# Shaping a minibinder against a flavodoxin-like domain

A tyrosine on a surface loop marks this site on a flavodoxin-like domain-containing protein from Paenibacillus. Basic residues lie to one side of it, and a helix bearing leucine and isoleucine side chains lies to the other.

Target sequence: MRTLILYATKYGCTEKAAYLLKSQLRGEVEAINLKYVKVPPLTAYDNIILGGSVYYGKIRKEMAQFSRDNKEMLKSKRLGLFICAGLKGEQAEQELRLAFPEELYSKALVKEVFGDEIYTDKMSATDKLILRIAKGKEKGNTGLALDRITSFAHAMN

Starting binder, 65 residues: PSEIVRLLIEHIEKQKRKIAEFKEEHGIEDGENGEELDDDIEDEYDYLNNKLMYLIKLLIKALQQ

Here is the predicted structure of the unmutated complex.
């Protein structure tokens, strides 16, 4: 069984999540950053996992475009979807749903929010305001949700 | 306006100034900027604009309450 993890990020948190996921998947697994690396033929893989960083409600453009351009091929695969985002709860789930074409979101075997590494002391005043308003009363971890990554891997295996 | 609305307006204006400074620094003209920009500059420009749009979305939501 061959699995391709395609992720898009400029910074390392989503890449860290992709490699943690790779380490828990069975079979032959490749992880490729769409921003920098050419995607091999999708026909060679049984499982496809798509992931990306979300900033201000938008997944990386490279992942958004890839998902649209390859929608029909991706629908034919065992598909997993994830995002790395700092929000929690309903807002994070909405970001996950909006990050991918509806047909892929509906078809996906597993879809999850893996969190993000956020350090509030290093955030701009604007980012602190956004977090205060968008996060509401819900508390969340500031790091990757390792239990969710493990559960995601088990569902794909 | 409520404190949240006032803060959002203040931060929207700050973000608009930041975008204007970024455009001047990199010679970005209104309109057809994307295809002619360096990839790293385009990424930052998209990031700055997405942040502005998100702040505006929050303001609209706050005004509807």

Every effect below came from comparing predicted interfaces, so structures and outcomes alike were computed, not measured. Each design was made from the current lead and judged against it, beginning with the starting binder. All mutations are in the binder.

## The hydrophobic patch and charged rim

L58F: a worse binder, by prediction. Binder L58, on helix 2, had rested against target I130 and I133, whereas the variant could not be placed reliably. A rigid ring may have fitted poorly between those branched side chains.

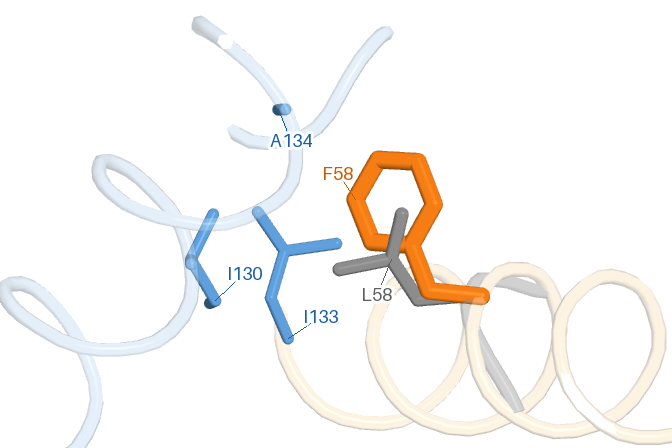
L58F overlaid on the earlier pose near target I130, I133 and A134, with the old side chain gray, the new one orange and target residues blue. Each close-up shows one of several predicted models, with close polar atoms joined by dashes; the discussion ignores those that don't recur across predictions.

The bottom line on I4V + D43L + N50L was much poorer predicted binding, with no dependable pose. Binder I4 had touched target I133, and binder N50 target K58. Binder D43 had formed salt bridges with target K35, R60 and K61, which leucine cannot do, although its share of the loss was not isolated.

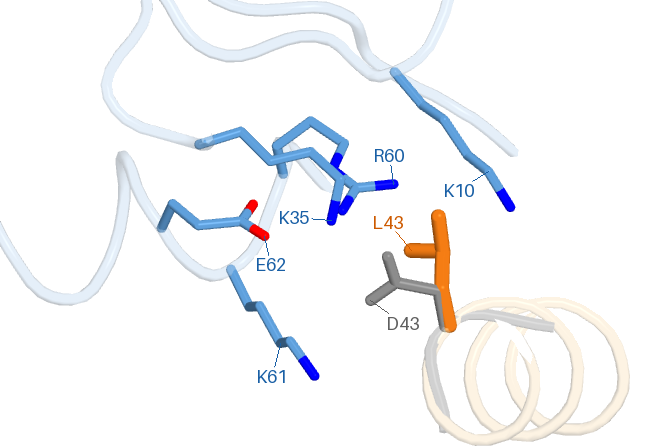
D43L overlaid on the earlier pose near target K35, R60 and K61.

E42W + K51Q + Y54F could be called a heavy loser in the predictions. Binder E42 had paired with target K61, binder K51 with target D127, and binder Y54 had lain against target Y56 and I130. Removing those charges and the tyrosine hydroxyl together left the placement uncertain.

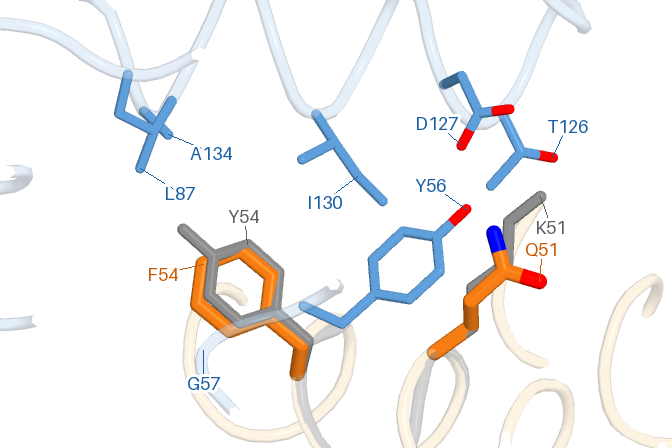
Y54F and K51Q overlaid on the earlier pose near target Y56, D127 and I130.

L8W: a far worse predicted binder. Binder L8, on helix 1, had met target I133. No convincing complex emerged with tryptophan, perhaps because its bulk crowded the same patch.

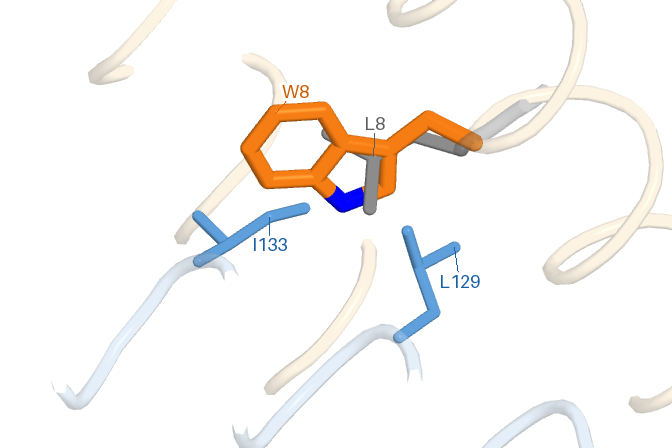
L8W overlaid on the earlier pose near target L129 and I133.

For D46Q + L55H, the upshot was much poorer computed binding and an unsettled pose. The mutations neutralized binder D46, a partner of target K61, and put a polar ring where binder L55 had covered target T126 and I130. Either could have been costly, and the starting binder remained the current lead.

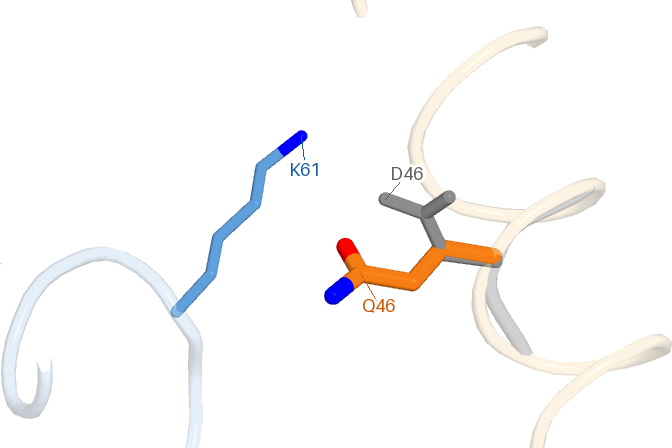
D46Q overlaid on the earlier pose near target K61.

## Around the target's tyrosines

Y47M counted as a predicted winner and became the current lead. Binder M47 still lay against target Y55 and Y56 but gave up the tyrosine's hydrogen bond to Y56. Binder E42 also lost its salt bridge, and binder N50 its contact with target K58. These losses did not explain the gain, though flexible methionine may have fitted the rings more comfortably.

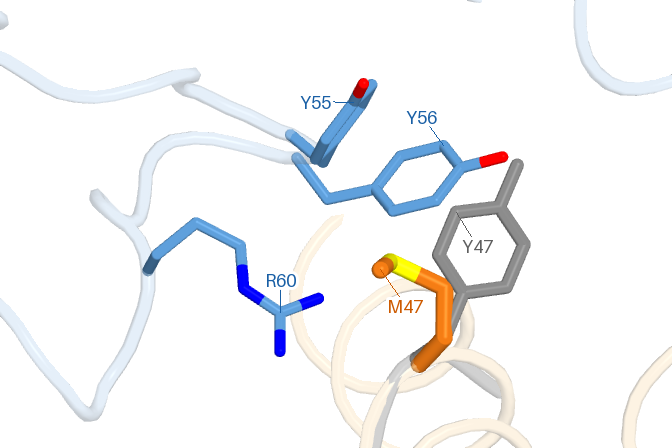
Y47M beside target Y55, Y56 and R60.

K51R + L58Y: a much worse binder, as modelled, with no reliable placement. Arginine kept the charge that binder K51 had offered target D127, but was bulkier beside target Y56. Tyrosine again put a ring at binder position 58, so either mutation might have spoiled the fit.

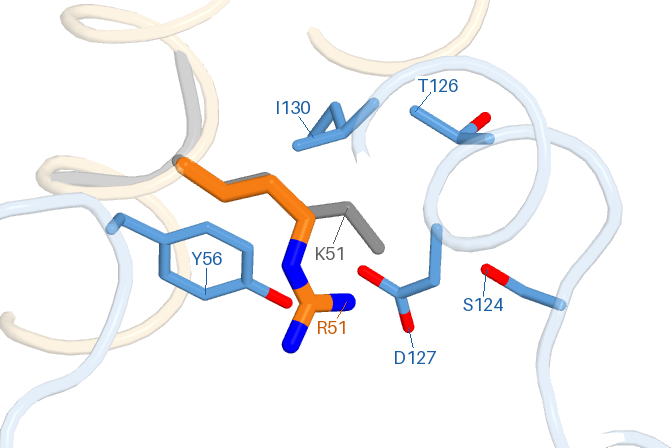
K51R overlaid on the earlier pose near target Y56, D127 and I130.

The verdict on F22Y was essentially unaffected predicted binding, and it was not kept. Neither ring at this helix 1 position made lasting contact with the target. Elsewhere, binder E42 regained its salt bridge to target K61, while binder D40 lost one to target K10.

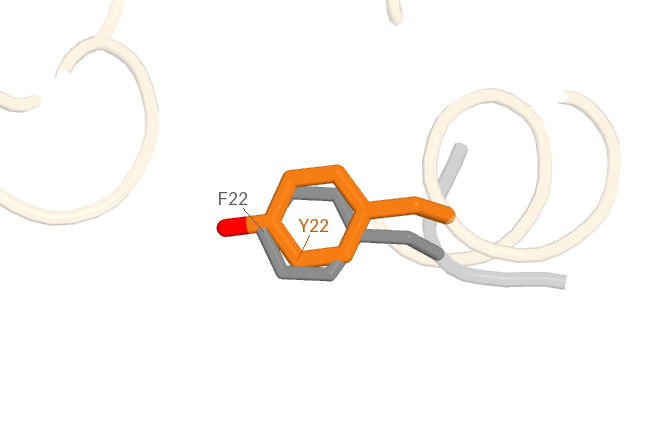
F22Y, with no target residue close enough to draw.

I4D + N50L ranked as a winner for predicted binding and became the current lead. Binder D4 kept contact with target I133 and added a salt bridge to target R132. Binder L50 reached target K58 as well as Y56, offering a nonpolar surface suited to a ring and a lysine stem. Binder D40 lost its pairing with target K10. Neither mutation was tested alone, so the credit belonged to the pair.

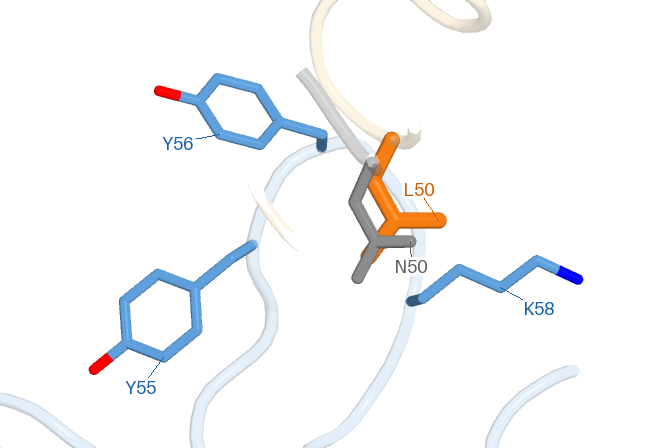
N50L beside target Y55, Y56 and K58.

D43S + Y54V: a far worse predicted binder, lacking a trustworthy pose. Serine removed the charge with which binder D43 had engaged target K10, R60 and K61. Valine was probably too short to span target Y56, G57 and I130 as binder Y54 had.

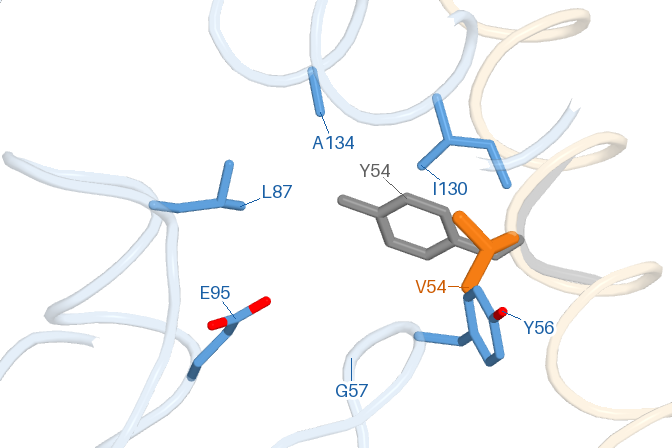
Y54V overlaid on the earlier pose near target Y56, G57 and I130.

The bottom line on M47L + K51R + L55F was much poorer modelled binding, in a different pose. These binder positions left the surface around target Y56 and I130. Binder L47 now met target Y11 and Y119, binder R51 hydrogen-bonded to the backbone of target Y119 and D121, and binder F55 lay against target I118, M123 and L131. The new contacts apparently could not replace the old.

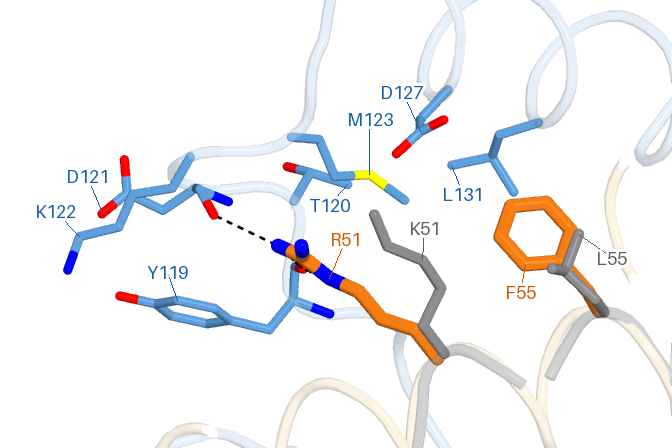
K51R and L55F, with the old binder laid onto the new pose, near target Y119, D121, M123 and L131.

## The target helix and the margins

D4S + L58A was, by prediction, a heavy loser. Serine could not preserve binder D4's salt bridge to target R132, and alanine offered little to cover target I130, I133 and A134 in place of binder L58. The complex could no longer be modelled with confidence.

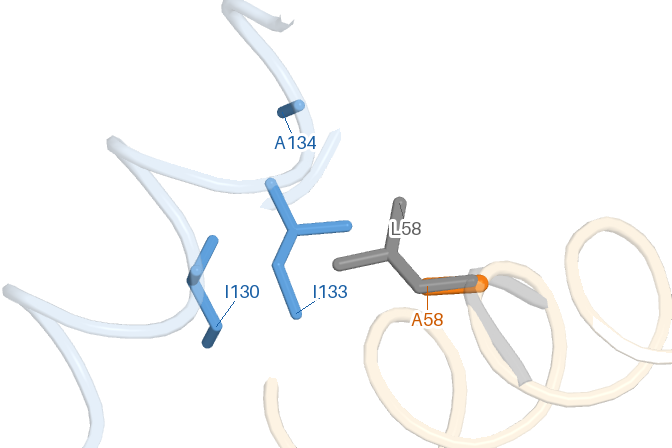
L58A overlaid on the earlier pose near target I130, I133 and A134.

S2M + K14I + D46E: no real change in predicted binding, so the current lead stood. Binder position 2 stayed clear of the target, and position 14 lost only a glancing contact with target T126. Binder E46 kept the salt bridge to target K61 and also lay against it, suggesting that either acid could serve.

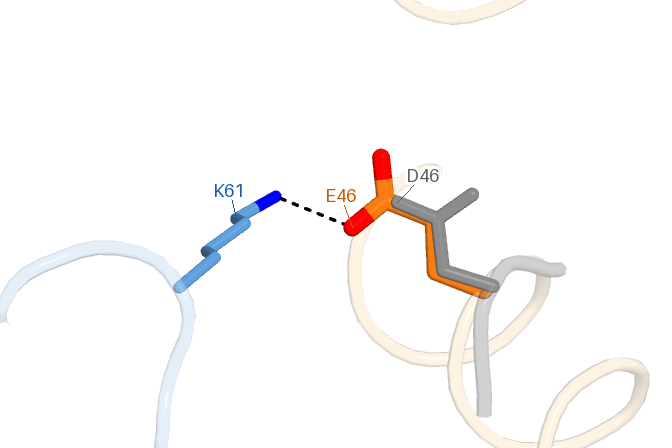
D46E beside target K61.

For L7V, the result was poorer computed binding. Binder V7 still touched target L129, as the leucine had, so no lost partner explained the drop. The shorter side chain may have packed less closely, and valine is also less favorable in a helix.

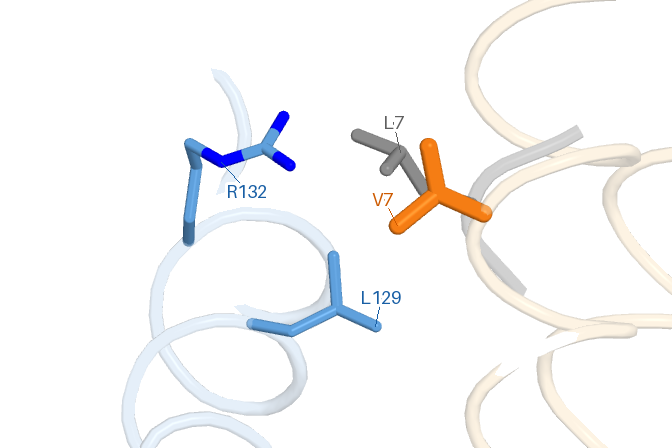
L7V beside target L129 and R132.

D4F + M47S + K51W could be called a major predicted loser, with no credible pose. Aromatic rings replaced the binder charges paired with target R132 and D127, while serine withdrew most of the side chain lying against target Y55 and Y56. Their separate costs were unknown.

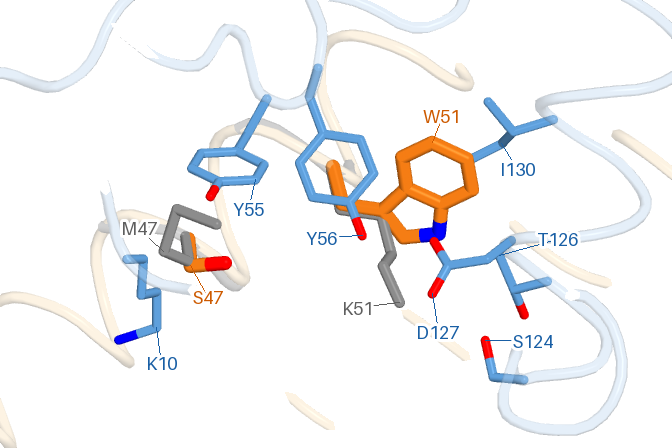
K51W and M47S overlaid on the earlier pose near target Y55, Y56 and D127.

D38E + K61R + A62V: a better predicted binder, adopted as the current lead. On binder helix 2, R61 hydrogen-bonded to target Q91, which the lysine had only grazed, and V62 brushed target I133. Binder E38, in a loop, made no persistent contact. Binder L8 also gained target L129, and binder M47 gained target K10. Arginine's longer reach plausibly helped, but it was not tested alone.

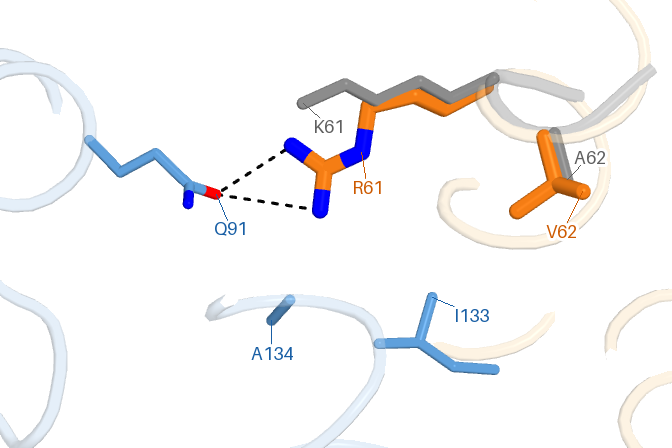
K61R and A62V beside target Q91, I133 and A134.

The verdict on I60T was little change in expected binding, and it was not retained. Neither residue at this helix 2 position engaged the target consistently. A new salt bridge between binder E44 and target K10 brought no evident benefit.

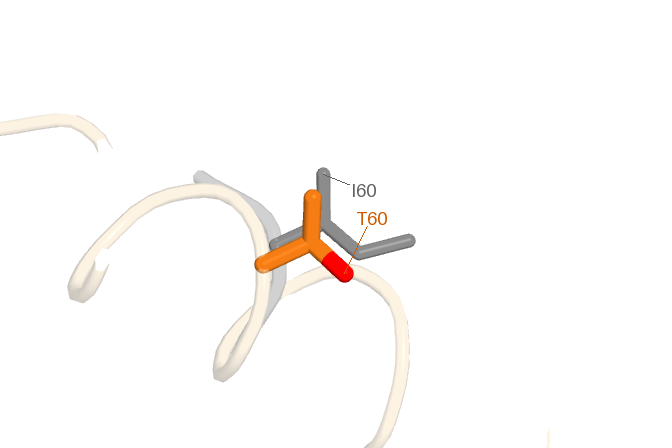
I60T, with no target residue close enough to draw.

L7E + F22Y ranked as a heavy loser in the predictions, and its placement was doubtful. Glutamate put a charge where binder L7 had met hydrophobic target L129. Because F22Y alone had been neutral in an earlier lead, L7E was the likelier cause.

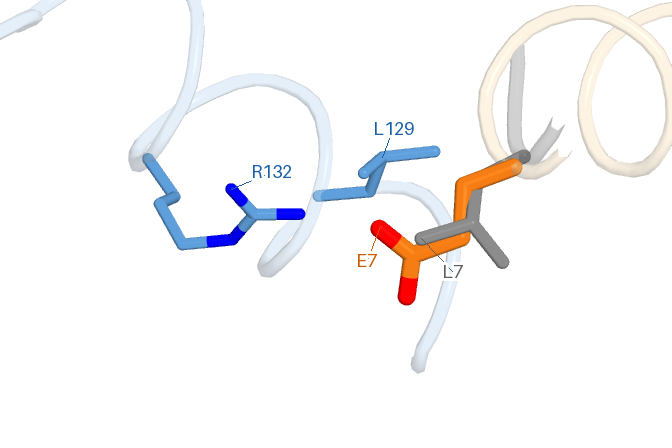
L7E overlaid on the earlier pose near target L129 and R132.

## What the target wants from a binder

The best design carried I4D + D38E + Y47M + N50L + K61R + A62V. It was predicted to bind far better than the starting binder, with a confidently modelled interface.

Final sequence: PSEDVRLLIEHIEKQKRKIAEFKEEHGIEDGENGEELEDDIEDEYDMLNLKLMYLIKLLIRVLQQ

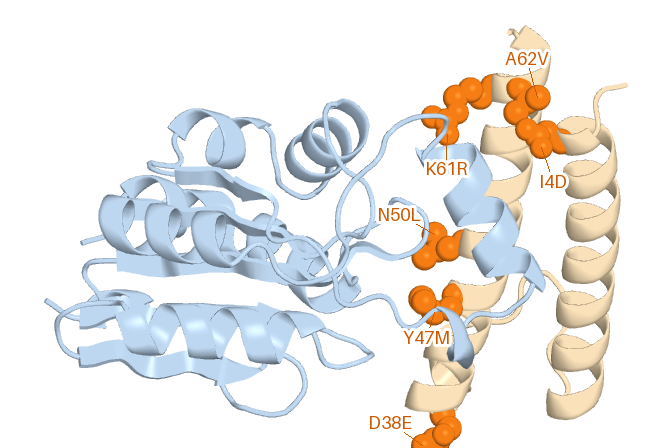
The final complex, with the target pale blue, the binder pale orange and side chains that differ from the start as orange spheres.

The predictions favored leucines at binder positions 7, 8, 55 and 58 over the target helix bearing L129, I130 and I133. Around target Y56, they favored flexible M47, nonpolar L50 and aromatic Y54 on the binder. Binder H11 hydrogen-bonded to target T126 in both the starting and final designs but was never varied.

Around this core, the favored designs matched the target's polar groups. They had binder D4 opposite target R132, binder D43 amid target K10, R60 and K61, either acid at binder position 46 for target K61, binder K51 against target D127, and binder R61 reaching target Q91. Most of that evidence came from combined mutations.

The predictions argued most directly against phenylalanine at binder position 58, tryptophan at 8 and valine at 7. Less directly, they argued against putting a charge against target L129, removing the acid at binder position 43, shrinking binder Y54 or replacing binder K51, even with arginine.